Side-chain recognition between a nanobody and a CGNR zinc finger protein

The starting design is a 119-residue nanobody that sits against a zinc finger CGNR domain-containing protein, mainly through CDR3. All structures and effects on binding described here are computed predictions, not laboratory measurements.

Target sequence: MAVRAVELCVALLHEQPTVSSVTEVLRRHGEHGDLGLDDSDVAAMRAAAARLRDVLGAGDAGAAAGLLNGLLSEAGRPPRLTSHRGTTSWHLHVDSGDDASWGEWFLASSAMALAVLVADHQRVPGGLCASAGCGRPYLDLGGGSPRRYCSARCATRERVAAHRSRTPR

Starting nanobody: QVQLQESGGGLVQAGGSLRLSCAASGSSISSYDMGWYRQAPGKEREFVAAISSVGITSYRDSVKGRFTISRDNAKNTVYLQMNSLKPEDTAVYYCAAFSFGKTGDTVYWGQGTQVTVSS

A model of the two together, with the target as the first chain:
Amino acid sequence: MAVRAVELCVALLHEQPTVSSVTEVLRRHGEHGDLGLDDSDVAAMRAAAARLRDVLGAGDAGAAAGLLNGLLSEAGRPPRLTSHRGTTSWHLHVDSGDDASWGEWFLASSAMALAVLVADHQRVPGGLCASAGCGRPYLDLGGGSPRRYCSARCATRERVAAHRSRTPR
Amino acid sequence: QVQLQESGGGLVQAGGSLRLSCAASGSSISSYDMGWYRQAPGKEREFVAAISSVGITSYRDSVKGRFTISRDNAKNTVYLQMNSLKPEDTAVYYCAAFSFGKTGDTVYWGQGTQVTVSS
Repeated sequence: MAVRAVELCVALLHEQPTVSSVTEVLRRHGEHGDLGLDDSDVAAMRAAAARLRDVLGAGDAGAAAGLLNGLLSEAGRPPRLTSHRGTTSWHLHVDSGDDASWGEWFLASSAMALAVLVADHQRVPGGLCASAGCGRPYLDLGGGSPRRYCSARCATRERVAAHRSRTPR
Repeated sequence: QVQLQESGGGLVQAGGSLRLSCAASGSSISSYDMGWYRQAPGKEREFVAAISSVGITSYRDSVKGRFTISRDNAKNTVYLQMNSLKPEDTAVYYCAAFSFGKTGDTVYWGQGTQVTVSS
């Protein structure tokens, strides 16, 4: 769920989103059948994505938790712990119901996924890309050095820029 | 849709080891929870092991300490290392992918691979 949340945030905020492009991201993450997405769904999901991006850009775990508590309070339905009668591990599940909008579902499911990661890792579970002009959110769940960039491309771009400023051509 | 193909099953002596592989196609497994299930003749399919999209693992009590689930998202593959095999581990082993979406929770199954442990 957290990987899907970040990929949707990128598609909605950092790539020009359409019903088709957002539908394709949802299908890559396992949605099937007629999703019934329309322009109002994309707009609502984009608004939710902006708030989820703020969580990943928080300065520390306390700031992220404050934002997440606000989002979870707005979700309107309590999450459930489930194992689907032992077919999966125990996990938090969002019962959105059939009448929840795509925007409501996206916000609730993504806020819950990020909240679990904050509780497990005791820190912001990612960040915003430090490359100039990028700002894409990313997950950082590794035990190594803190990640700074959304991709190897952005990391390489900044390394090349730093070299040029030290060794003018 | 994700499609799953198991391999690595076979006949092995009790106390032996096998490594099962589950190759995925059609979608990346990076956002799926993944699992291994098994079904012996005349029995219901039962949980063996699971690994979440973020790497949290769980095991059936009878296999804990003997079996290890892992994932390699770059190879789009999930593994089950099975050590200290017992005759009661004999079953068809199924890979599963779990999608927890708005339109419903969906489970995708592989075709299964036979594991036979002789005494």

Residues are numbered sequentially along each chain, not by an antibody scheme. In CDR3, K102 and T103 hydrogen-bond through their backbones to target E31 and lie against target W102. Binder F98 and F100 rest on target T88, the F100 backbone bonds to target R4, and D105 bonds to target H84. Binder S31 in CDR1 meets target V3 and H29, while V54 in CDR2 touches target L141. Each variant is made from the best design so far, called the reference, and compared with it.

The K102I/Y108S substitutions are predicted to compromise affinity. In the reference, the lysine lies along target S101, W102 and W105 and bonds to the backbone of target A100, whereas Y108, also in CDR3, only grazes the target. The variant cannot be placed reliably, and the two effects cannot be separated.

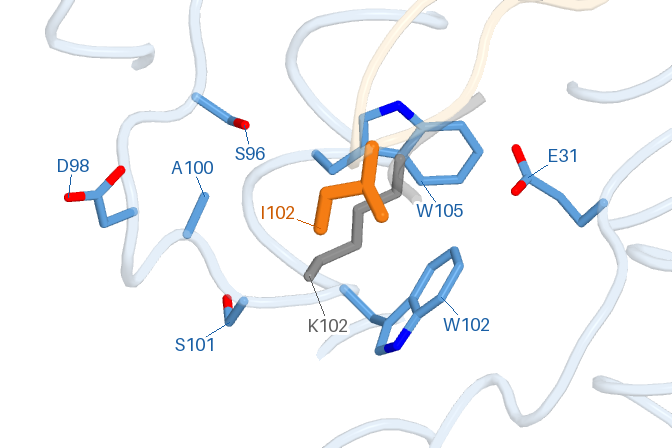
K102I near target E31, A100, W102 and W105, with the old side chain gray, the new one orange and target residues blue. Here and below, any dashes link polar atoms that lie close in one sampled model; the discussion ignores those that don't recur across predictions.

The model suggests that F98E leaves affinity higher than before. Glutamate keeps the contact with target T88 and adds hydrogen bonds to the side chain and backbone of target S89. This polar loop probably suits a hydrogen-bond acceptor better than a phenyl ring. The variant becomes the reference.

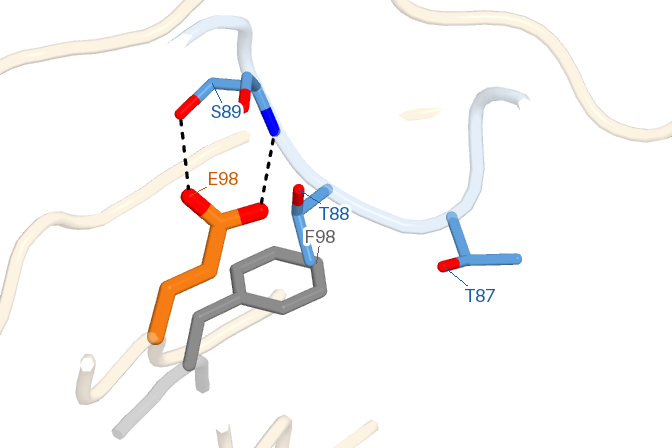
F98E beside target T87, T88 and S89.

S53F/D105P appears to impair predicted binding severely. Binder S53 in CDR2 had rested against target V3, and D105 had bonded to target H84, H91 and H93. Proline cannot make those bonds and phenylalanine needs more room than serine, so either could be responsible. No dependable pose emerges to distinguish them.

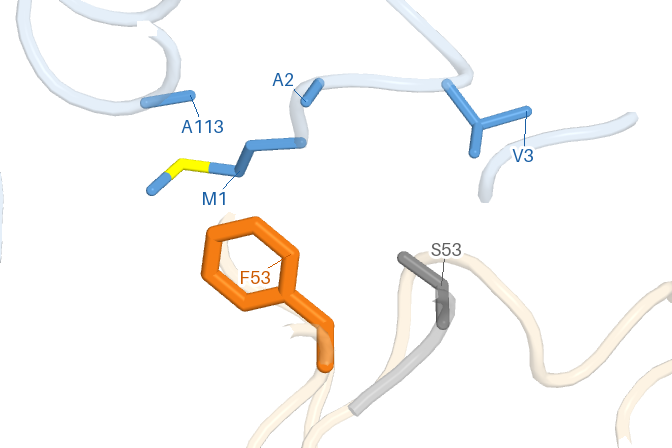
S53F beside target M1, A2, V3 and A113.

With T103M in place, the binder is expected to bind about as well as before. The side-chain hydrogen bond to target E31 gives way to packing, while the backbone bond and the contact with target W102 persist. The exchange seems even, and threonine stays.

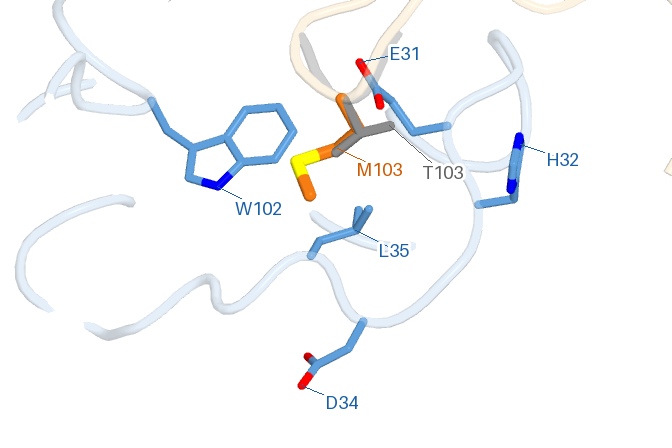
T103M among target E31, H32, L35 and W102.

The K102V variant is predicted to bind far less tightly than the reference. It has no reliable pose, but this substitution isolates the lysine. A long, flexible chain with a charged tip can lie along target W102 and W105 and bond to the A100 backbone, a combination that short, branched valine presumably cannot replace.

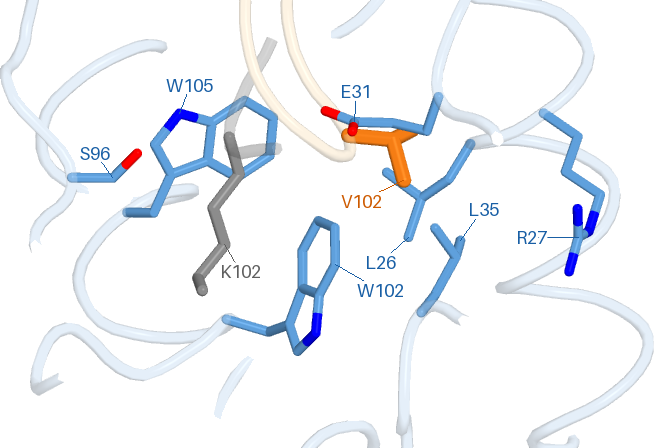
K102V laid onto the earlier design's pose, with target E31, S96, W102 and W105.

For S31Y/I56R, the computed change in binding is an increase. Tyrosine trades the serine's hydrogen bond to target H29 for one to target R28 and lies against both. In CDR2, where isoleucine scarcely reached the target, arginine forms a salt bridge with helical target residue D120. Either substitution may contribute, and both are carried forward.

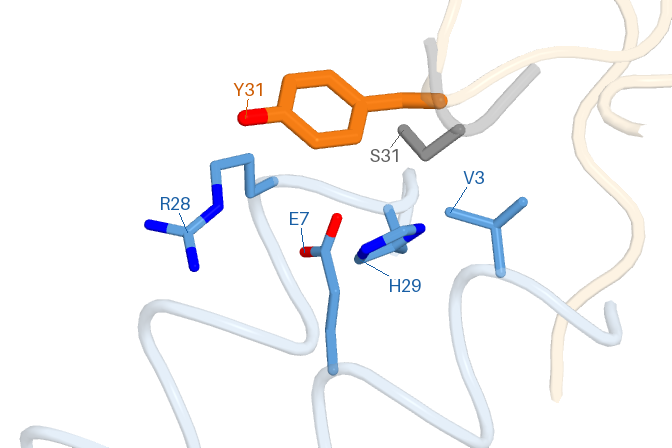
S31Y beside target V3, E7, R28 and H29.

The F100Y substitution leaves predicted affinity essentially unchanged. The ring still rests on target T88 and H91, and the backbone still bonds to target R4. The added hydroxyl reaches target S89, perhaps gaining no more than it gives up in leaving water. Phenylalanine is retained.

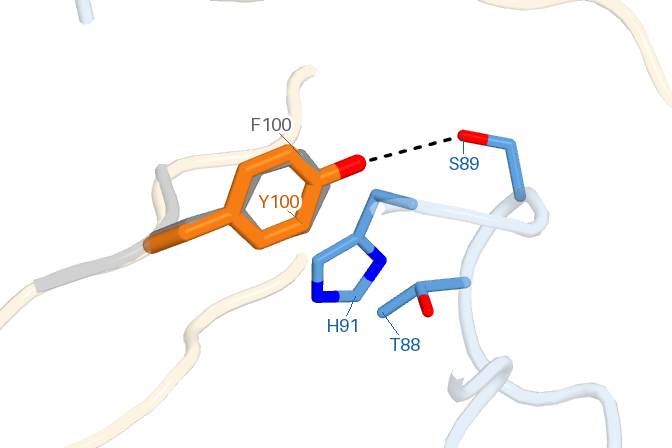
F100Y beside target T88, S89 and H91.

The model suggests that R56W/G101E leaves affinity much lower. Tryptophan touches target D120 but forfeits the salt bridge. In CDR3, glutamate replaces a glycine that made little contact and pairs with target R4, yet it also approaches the like charge of target E31, and binder F100 loses its backbone bond to R4. These costs together plausibly outweigh the new ion pair.

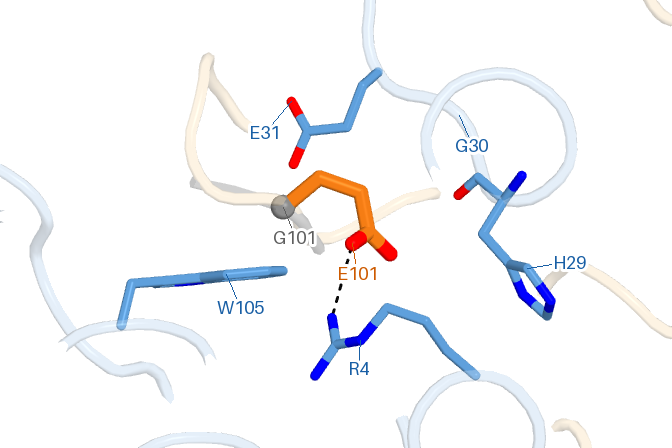
G101E among target R4, H29, G30 and E31.

Y31S/F100Y appears to have no real effect on modelled binding. Serine keeps contact with target H29 but gives up target R28, while Y100 again bonds to target S89. Since F100Y alone was neutral, binder Y31 seems to offer little over serine here. The reference is unchanged.

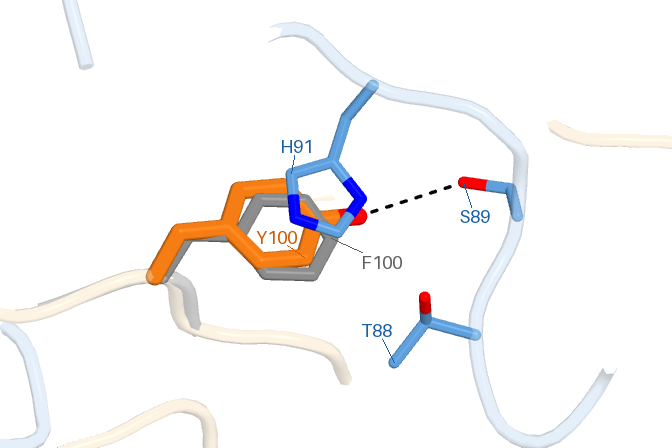
F100Y in the Y31S/F100Y variant, with target T88, S89 and H91.

With Y31W in place, the binder is expected to bind less well. Tryptophan lies against target R28 and H29 as tyrosine did, but makes no hydrogen bond to R28. The missing bond or the greater bulk may account for the decline.

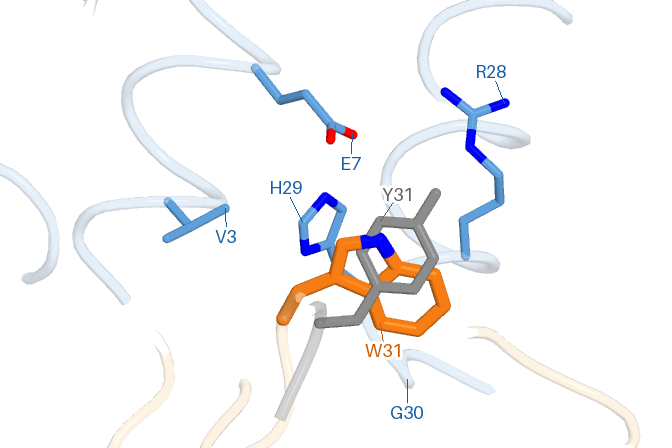
Y31W beside target V3, E7, R28 and H29.

The S53D/S99T variant is predicted to bind more tightly than the reference, and replaces it. Where serine only brushed the target's N-terminus, aspartate bonds to the backbone of target A2 and V3. Exposed amides at the start of a helix generally suit a carboxylate. In CDR3, T99 exchanges a bond to the target H29 backbone for packing against H29 and G30, and binder Y31 loses its bond to target R28. Neither substitution can be credited alone.

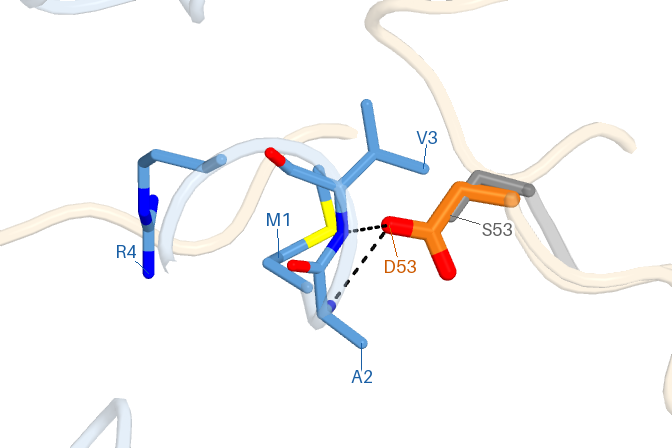
S53D beside target M1, A2, V3 and R4.

For Y31I/K102P, the computed change is a large decrease in binding, with no trustworthy pose. The variant removes both the ring lying on target R28 and H29 and the lysine lying on the target tryptophans. Proline also restricts the loop and lacks an amide hydrogen. The result fits the earlier losses of K102, although I31 may share the blame.

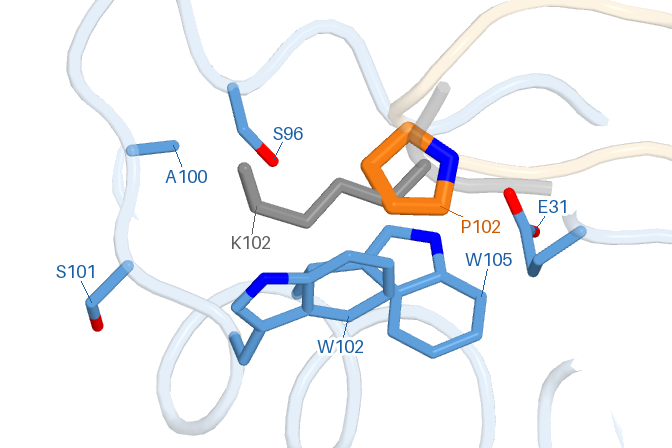
K102P among target E31, A100, W102 and W105.

The F100Y substitution, made in the current reference, again spares predicted affinity without raising it. Tyrosine bonds to target S89 and touches target M1 in place of T88, while binder T103 and T106 lose some packing. It is not carried forward.

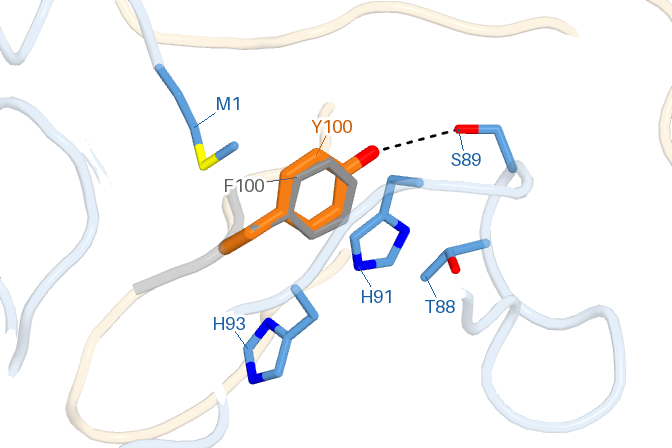
F100Y beside target M1, T88, S89 and H91.

The model suggests that K102I alone leaves affinity far lower, and it finds no reliable placement. Isoleucine is larger than valine but likewise branched and uncharged. Hydrophobicity alone therefore seems insufficient beside target W102 and W105, where lysine also offers reach, charge and a bond to the target A100 backbone.

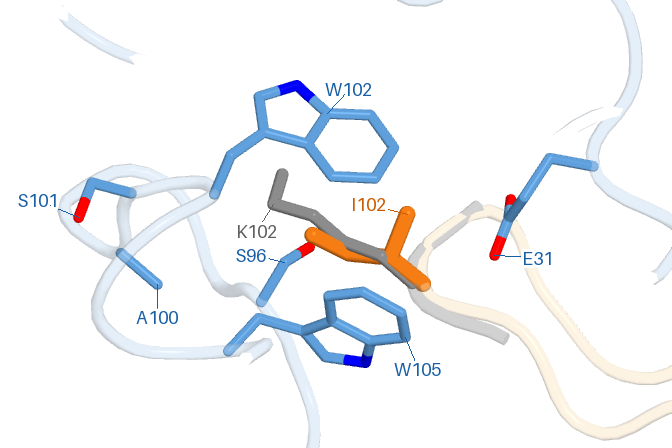
K102I among target E31, A100, S101, W102 and W105.

Y31D appears to weaken predicted binding. Aspartate replaces the ring's packing against target R28 with a salt bridge and still touches target H29, but it sits close to target E7. Repulsion there may outweigh the attraction.

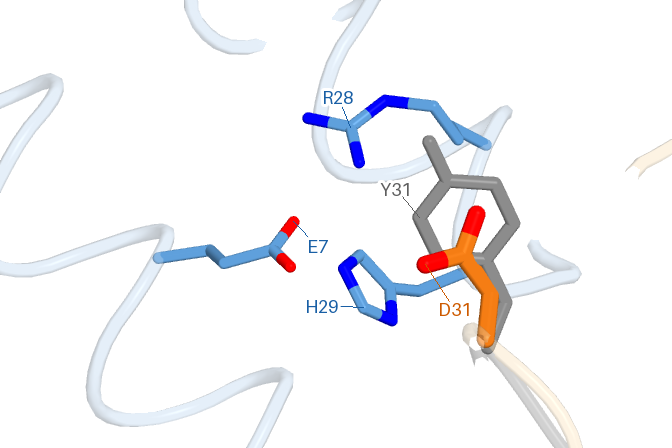
Y31D beside target E7, R28 and H29.

With Y31S in place, the binder is expected to bind better, and this variant becomes the reference. Serine gives up target R28, settles against target V3, R4 and H29, and hydrogen-bonds to H29. Binder T99 gains a bond to the H29 backbone and V54 reaches target L117, while framework residues Y37 and F47 lose contact with target T88 and S89. The small side chain may allow a slightly different seating. Its earlier neutral showing alongside F100Y suggests that the benefit depends on the surrounding residues.

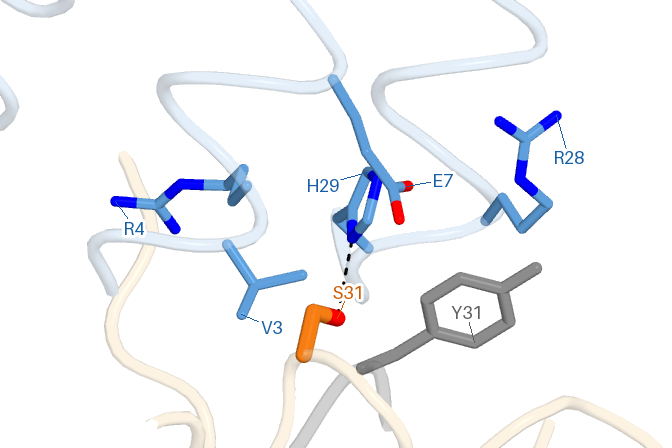
Y31S among target V3, R4, E7, R28 and H29.

The best design overall carries S53D/I56R/F98E/S99T relative to the start. It is predicted to bind far better than the starting design, with moderate confidence in the modelled interface.

Final nanobody: QVQLQESGGGLVQAGGSLRLSCAASGSSISSYDMGWYRQAPGKEREFVAAISDVGRTSYRDSVKGRFTISRDNAKNTVYLQMNSLKPEDTAVYYCAAETFGKTGDTVYWGQGTQVTVSS

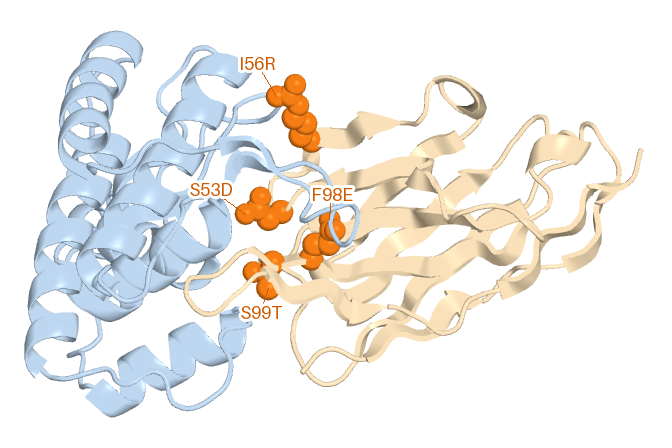
The final complex, with the target pale blue, the binder pale orange and the side chains of S53D/I56R/F98E/S99T as orange spheres.

The predictions favor a binder anchored by CDR3, with lysine at 102 against target W102 and W105 and glutamate at 98 accepting hydrogen bonds from target S89. The favored design also places D105 by target H84 and H91, D53 at the N-terminal backbone, R56 opposite target D120 and T99 by target H29, although these positions were varied only in pairs. Binder position 100 accepts phenylalanine or tyrosine, and 103 accepts threonine or methionine, each keeping its backbone bond. In the final setting, position 31 does best with a small serine that bonds to target H29.

The predictions argue against branched hydrophobic residues at binder position 102, and against tryptophan or aspartate at 31. Paired substitutions also cast doubt on proline at 102 or 105, large aromatics at 53 or 56, and glutamate at 101. Charged side chains appear to suit this target where they meet a complementary partner with no like charge close by.